Mutating a nanobody against a CRAL-TRIO domain protein

The target was a CRAL-TRIO domain-containing protein from Euplotes harpa.

Target sequence: MANKTYDAITEHKAFVSTNLPPNISGLEKYHDSGIFYICNRDHCFRPVLVLDLGKLLKSEIEEEEILRYTIFIIEWLINNAMVPGKIENWFVIVDCANLGFTKIPRAKMRRVINTMRNVYRGRLYRVGMINMTMMLRIVLSTVHAFIDQFTAKKMFTYGSNYQEFLKTHIDAGKLEEKFGGTYPTITEEFFLPHLD

Starting nanobody, numbered sequentially along the chain: QVQLQESGGGLVQAGGSLRLSCAASGQIGGVVYMGWFRQAPGKEREFVALIHRRRGITYYADSVQGRFTISRDNAETTVYLQMNSLKPEDTAVYYCAALAIVDPRDLEVEFYWGQGTQVTVSS

Predicted structure:
Amino acid sequence: MANKTYDAITEHKAFVSTNLPPNISGLEKYHDSGIFYICNRDHCFRPVLVLDLGKLLKSEIEEEEILRYTIFIIEWLINNAMVPGKIENWFVIVDCANLGFTKIPRAKMRRVINTMRNVYRGRLYRVGMINMTMMLRIVLSTVHAFIDQFTAKKMFTYGSNYQEFLKTHIDAGKLEEKFGGTYPTITEEFFLPHLD
Amino acid sequence: QVQLQESGGGLVQAGGSLRLSCAASGQIGGVVYMGWFRQAPGKEREFVALIHRRRGITYYADSVQGRFTISRDNAETTVYLQMNSLKPEDTAVYYCAALAIVDPRDLEVEFYWGQGTQVTVSS
Repeated sequence: MANKTYDAITEHKAFVSTNLPPNISGLEKYHDSGIFYICNRDHCFRPVLVLDLGKLLKSEIEEEEILRYTIFIIEWLINNAMVPGKIENWFVIVDCANLGFTKIPRAKMRRVINTMRNVYRGRLYRVGMINMTMMLRIVLSTVHAFIDQFTAKKMFTYGSNYQEFLKTHIDAGKLEEKFGGTYPTITEEFFLPHLD
Repeated sequence: QVQLQESGGGLVQAGGSLRLSCAASGQIGGVVYMGWFRQAPGKEREFVALIHRRRGITYYADSVQGRFTISRDNAETTVYLQMNSLKPEDTAVYYCAALAIVDPRDLEVEFYWGQGTQVTVSS
């Protein structure tokens, strides 16, 4: 664990050094894609992040591009939307709807997952993986033994019966209608942080 | 690399039975699940059954639950699909599949596929 975490931090620092300041030039066409965005806060004012795996699968975005985009959003959150000592982690919704039966965007997500797990380890409060198919549950179980216990305790998986879980953490007025809340579902301007 | 060799396909009357076999070879140390997918003409490949090599936990598609049984040998390198009460809609090319960890440090997984074996169920 410690050696892998050290190696991941070293790789991240090298990547950031090559791309400083964080650089999403050339990624403007993905700003309103709806692949990954910020939507309000949970009951404890943690930012809520949404990752739409179906949109990611269908997109032309490459692994390095989604990594750069994710780091930009995450660093923006840390510097602009979080309060040291009070709000230091985030809640993530991973929407697994609309994935093909055998099509999982793992090649696009590998470096992002490793960066989030190893470099931003203390920043994840919980992740709710919703609309999971049986195939995705099987894939997750395949790697389960290699997910560290700290991360595994923060992962919650649901098929179609996920709304009570989300509403336990996020007020209905802050949760998008598509997830069972009353906040208007975001359909445009995803790049703007929706932090009401 | 993982190599998969299927056998046991064929023509059978509705209501009949067939048993498919799939042997895995190569770098199988990372293979966690083995099993079967199928593809009918004009349709997408679909999940049929998977078994966890070590733990023996099984998963079935709803369409085959109760009719098909997946099992494995003691060496955990061969899986079998016993297909009972076959229906014309089970007609498809059946592909052996192996789901493997290829890099545990990066949580990288891969599906490996056999060449497929035809199963035809006549009415």

All structures and outcomes here were computed predictions, and no binding was measured.

The first candidate carried L99Y in CDR3, where leucine had rested against target V139 and T142. It was predicted to bind less tightly than the starting design, which remained the template. Tyrosine kept those contacts and hydrogen-bonded to the V139 backbone, but binder Y33 lost its hydrogen bond to target S141. The larger ring probably disturbed the surrounding fit.

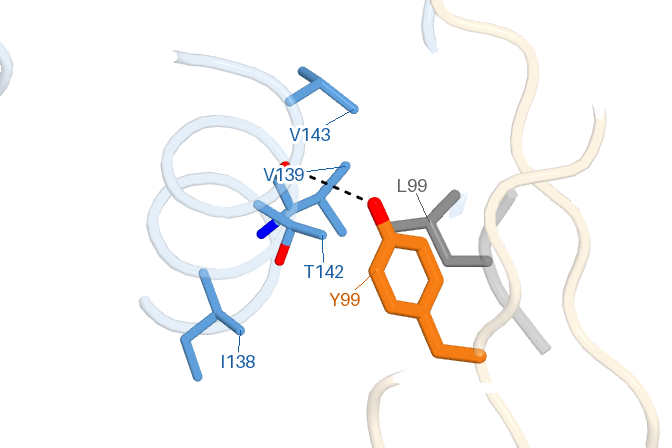
L99Y near target V139 and T142, with the old side chain gray, the new one orange and target residues blue. These views use one predicted model apiece and draw its polar contacts as dashes; some don't hold up in repeat predictions, and the text doesn't count them.

The next candidate paired D106E and V109L in CDR3. The aspartate had formed a salt bridge with target R110 and a hydrogen bond with N114; the valine had touched target T142 and bonded to R106 through its backbone. The pair made for an essentially unchanged binder in the model and was not kept. Glutamate preserved the bridge but lost N114, while leucine also reached target V139 and V143. Gains and losses may have cancelled.

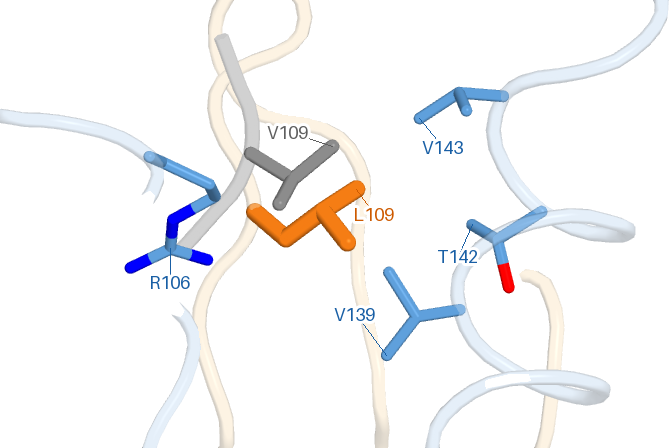
V109L near target R106, V139, T142 and V143.

L99F and F111Y changed CDR3 residues that had contacted target V139 and T142, and M135, respectively. Binding was expected to decrease relative to the template. The new phenylalanine shifted to target M135 and the tyrosine to T102, and binder Y33 again lost target S141. This fitted a dislike of rings at binder position 99, though F111Y could have contributed.

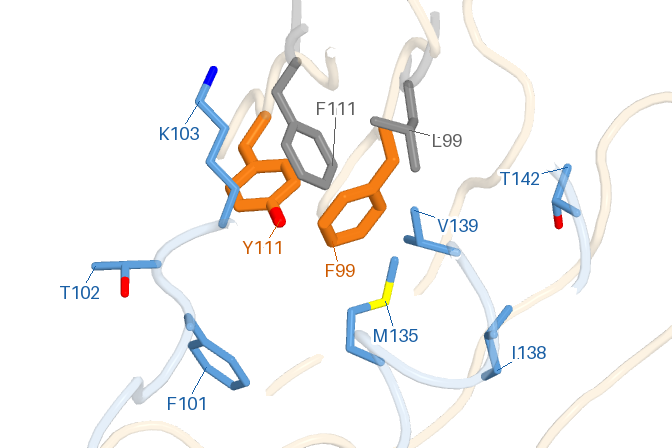
L99F and F111Y near target T102, M135, V139 and T142.

D106Y replaced the aspartate that had engaged target R110 and N114. The variant was predicted to bind more tightly and became the template. Tyrosine lay against both residues, while binder D103 and E108 formed salt bridges with target R110. The ring probably added buried surface as neighboring acids took over the charge pairing.

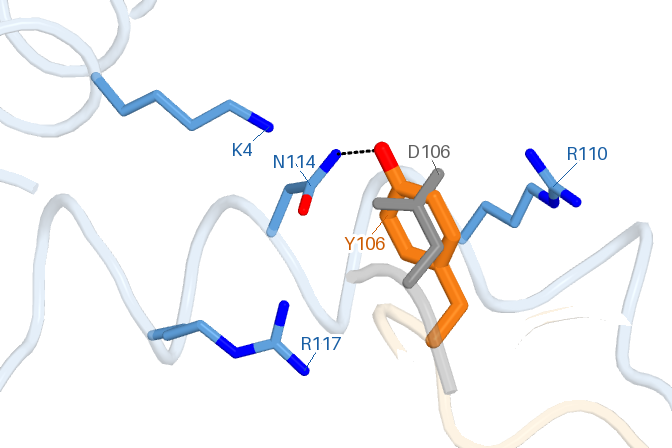
D106Y near target R110, N114 and R117.

L50Y in CDR2 came with F111Q. The leucine had touched target M135 and I138, and the phenylalanine M135. The modelled binder was about as good as the template, which stayed. Tyrosine kept leucine's partners and glutamine only grazed the target, but binder F47 and L99 gained contact with target I138, perhaps compensating.

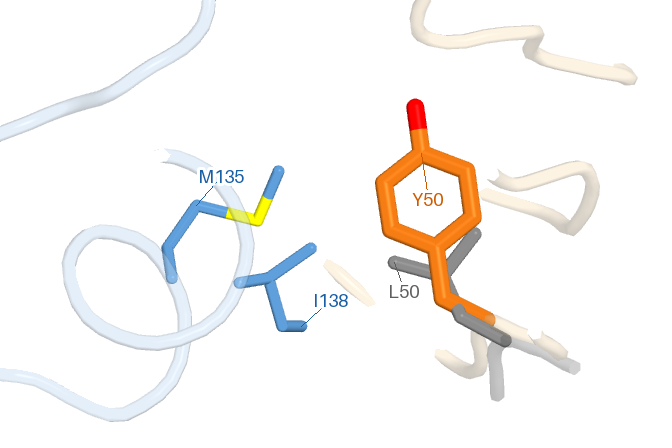
L50Y near target M135 and I138.

F111M alone replaced the ring beside target M135. Binding was expected to fall, and the mutation was dropped. Methionine scarcely reached M135, binder F47 lost it, and binder Y33 switched its hydrogen bond from target S141 to T142. Phenylalanine may have steadied this hydrophobic edge, although the glutamine candidate showed that its loss could be tolerated alongside another mutation.

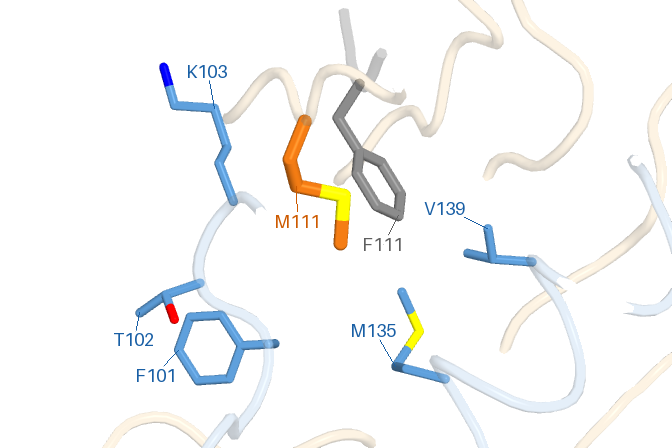
F111M near target F101, M135 and V139.

E110R reversed the charge of a CDR3 glutamate that had formed a salt bridge with target R106. The variant was predicted to bind about as well as the template and was not adopted. The new arginine found no lasting partner, suggesting that the bridge had contributed little.

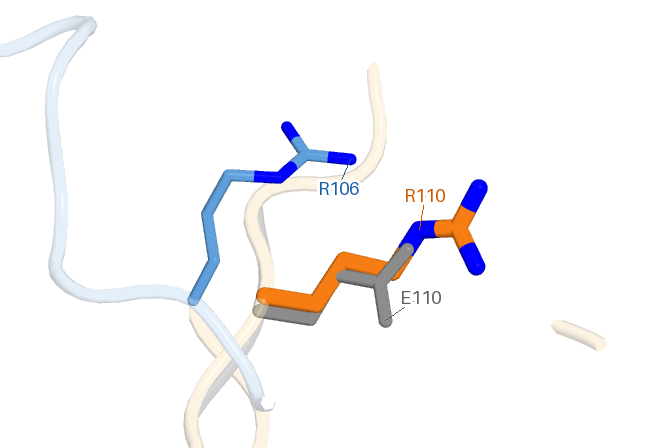
E110R near target R106.

L50I was combined with P104K in CDR3. The leucine had contacted target M135 and I138, and the proline target F146. Together they made for a better predicted binder and became part of the template. Isoleucine kept only I138, lysine stayed against F146, and binder F111 moved from target M135 to V139. Lysine's hydrocarbon stem can cover a ring, and removing proline may have relaxed the loop, but this candidate could not separate the mutations.

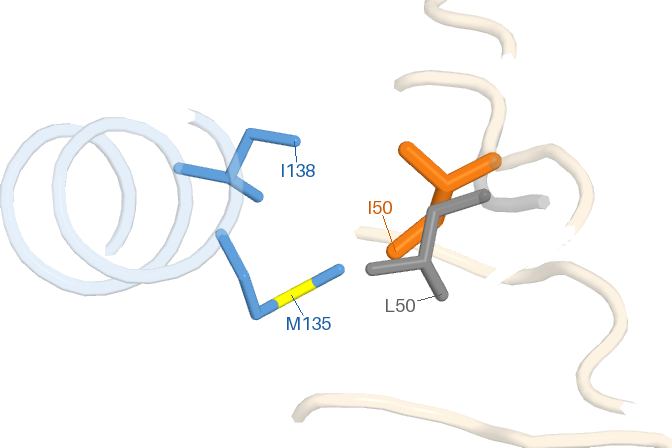
L50I near target M135 and I138.

V32E put a charge in CDR1, where valine had touched target T142. Predicted binding decreased, so valine stayed. Glutamate still reached T142, but binder L99 and V109 lost it. An acid without a charged partner probably suited this largely nonpolar patch poorly.

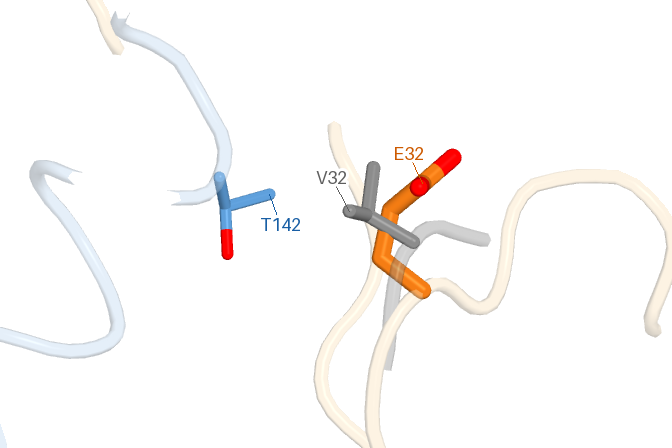
V32E near target T142.

Y33W enlarged the adjacent CDR1 residue, which had leaned on target I138 and hydrogen-bonded to S141. The variant was expected to match the template and was not kept. Tryptophan covered I138 and T142 and bonded to T142 instead, while binder L99 and V109 lost that threonine. One aromatic hydrogen-bond donor apparently substituted for another.

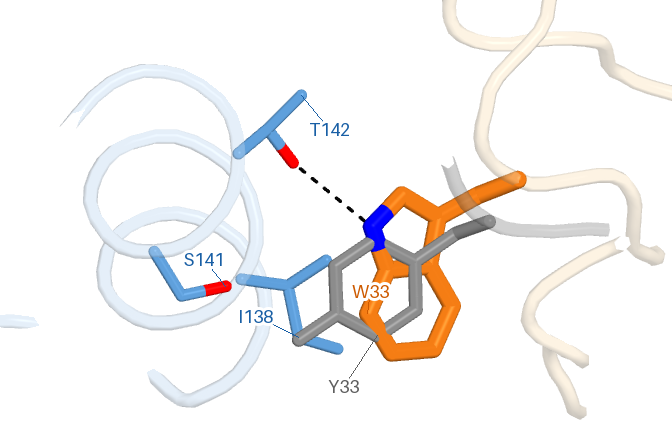
Y33W near target I138, S141 and T142.

V102E and D103Q altered CDR3, where the valine had brushed target R106 and the aspartate had formed a salt bridge with target R110. They made for a far worse predicted binder and were discarded. The model could not place the nanobody reliably, leaving no contacts to interpret. Losing the bridge or moving the charge along the loop might have been responsible.

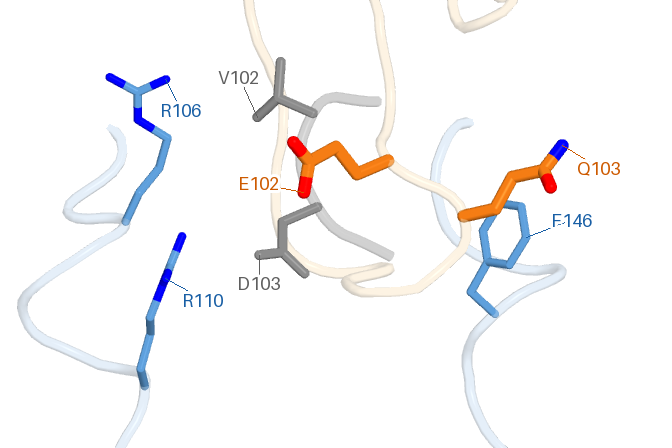
V102E and D103Q, laid onto the template's pose, near target R106, R110 and F146.

L107F in CDR3 came with F111D. The leucine had sat against target V143, F146 and I147, and the phenylalanine against target F101 and V139. Binding was expected to drop sharply, and neither mutation was kept. The new ring reached target L140 but lost F146, while aspartate only skimmed T102 and K103. A charge at the hydrophobic edge was a plausible cause, though its effect was not isolated.

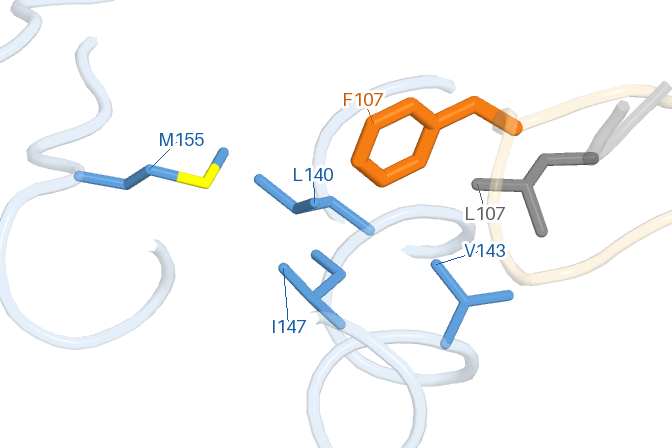
L107F near target L140, V143 and I147, with the template laid onto the new pose.

R105K and L107Y followed in CDR3. The arginine had bonded through its backbone to target R117 while lying near the like-charged target R110; the leucine had contacted target V143, F146 and I147. The variant was predicted to bind more tightly and became the template. Lysine kept the backbone bond, and tyrosine kept the hydrophobic contacts while adding a hydrogen bond to R117. Binder Y106 also bonded to target N114. The added bonds, reduced repulsion, or both could have helped.

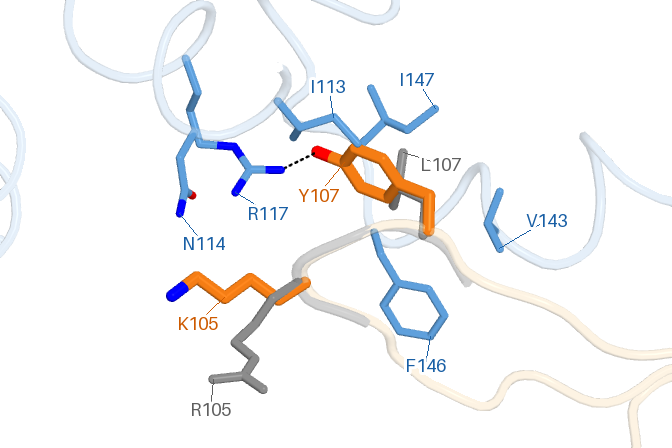
R105K and L107Y near target N114, R117, V143, F146 and I147.

I50L restored the original CDR2 residue in place of an isoleucine that had touched target I138. The modelled binder was essentially unchanged, so isoleucine stayed. Leucine regained target M135 without evident benefit, suggesting that P104K had supplied the earlier gain, although the template had changed since.

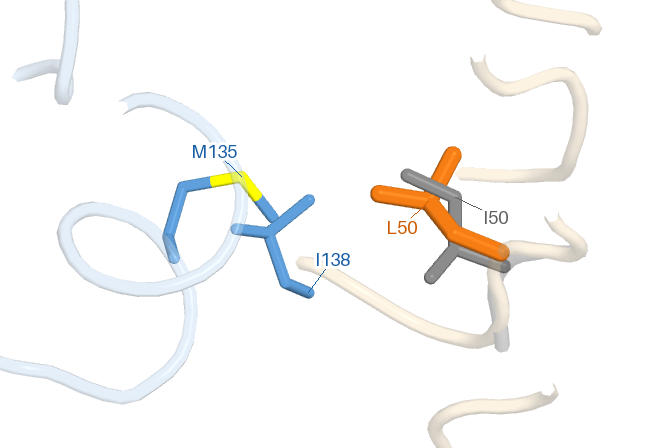
I50L near target M135 and I138.

Y33G and Y107S removed a ring each from CDR1 and CDR3. The first had engaged target I138, S141 and T142, and the second target R117, V143, F146 and I147. Binding was expected to fall steeply, and the template stayed. No dependable arrangement of the complex emerged. Stripping both patches probably left too little buried surface, but the share of each mutation was unknown.

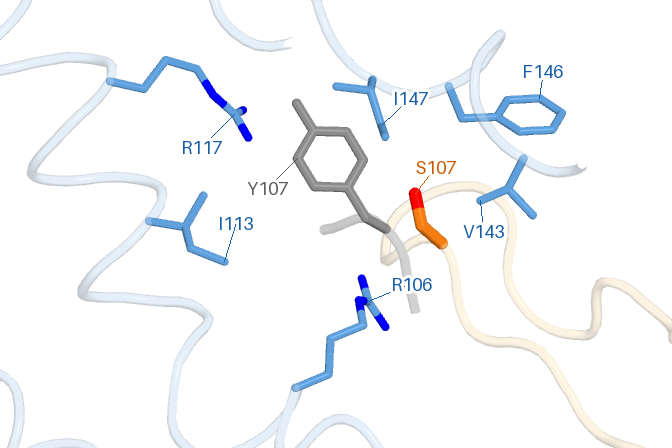
Y107S near target R117, V143, F146 and I147.

I101V and V102L changed CDR3 residues that had touched target T142 and F146, and R106, respectively. The variant was predicted to bind as well as the template and was not adopted. Both replacements kept their partners, so modest changes in aliphatic size seemed tolerable here.

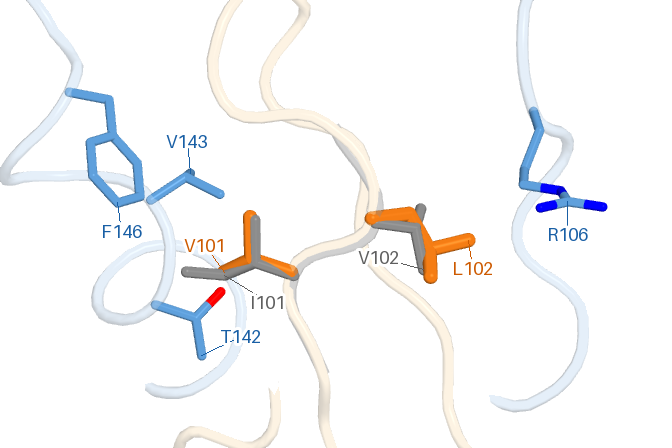
I101V and V102L near target R106, T142 and F146.

The best design was the template carrying L50I, P104K, R105K, D106Y and L107Y. It was predicted to bind far better than the starting nanobody, with moderate confidence in the modelled interface.

Final sequence: QVQLQESGGGLVQAGGSLRLSCAASGQIGGVVYMGWFRQAPGKEREFVAIIHRRRGITYYADSVQGRFTISRDNAETTVYLQMNSLKPEDTAVYYCAALAIVDKKYYEVEFYWGQGTQVTVSS

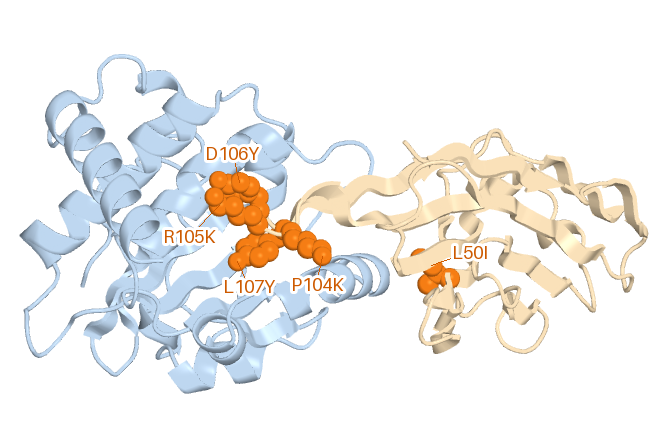
The final complex, with the target pale blue, the binder pale orange and side chains differing from the start shown as orange spheres.

Overall, the predictions favored hydrophobic coverage of the target's helical surface from M134 to I147, with hydrogen bonds at its margins. Binder F37, F47, Y59 and F111 covered the end around target M134 and M135, and binder position 50 accepted leucine or isoleucine beside target I138. Around target T142, the predictions favored valine at binder position 32, tyrosine or tryptophan at 33, leucine at 99 and an aliphatic residue at 101.

Toward target F146 and the basic patch of R110 and R117, they favored tyrosines at binder positions 106 and 107, with acids at 103 and 108 to pair with target R110. Lysines at binder positions 104 and 105 belonged to improved candidates but were never tested alone, and the salt bridge from binder E110 appeared dispensable.

The predictions argued against a ring at binder position 99, an acid at 32 and methionine at 111. The largest predicted losses came from paired mutations: V102E with D103Q, L107F with F111D, and removal of the tyrosines at binder positions 33 and 107.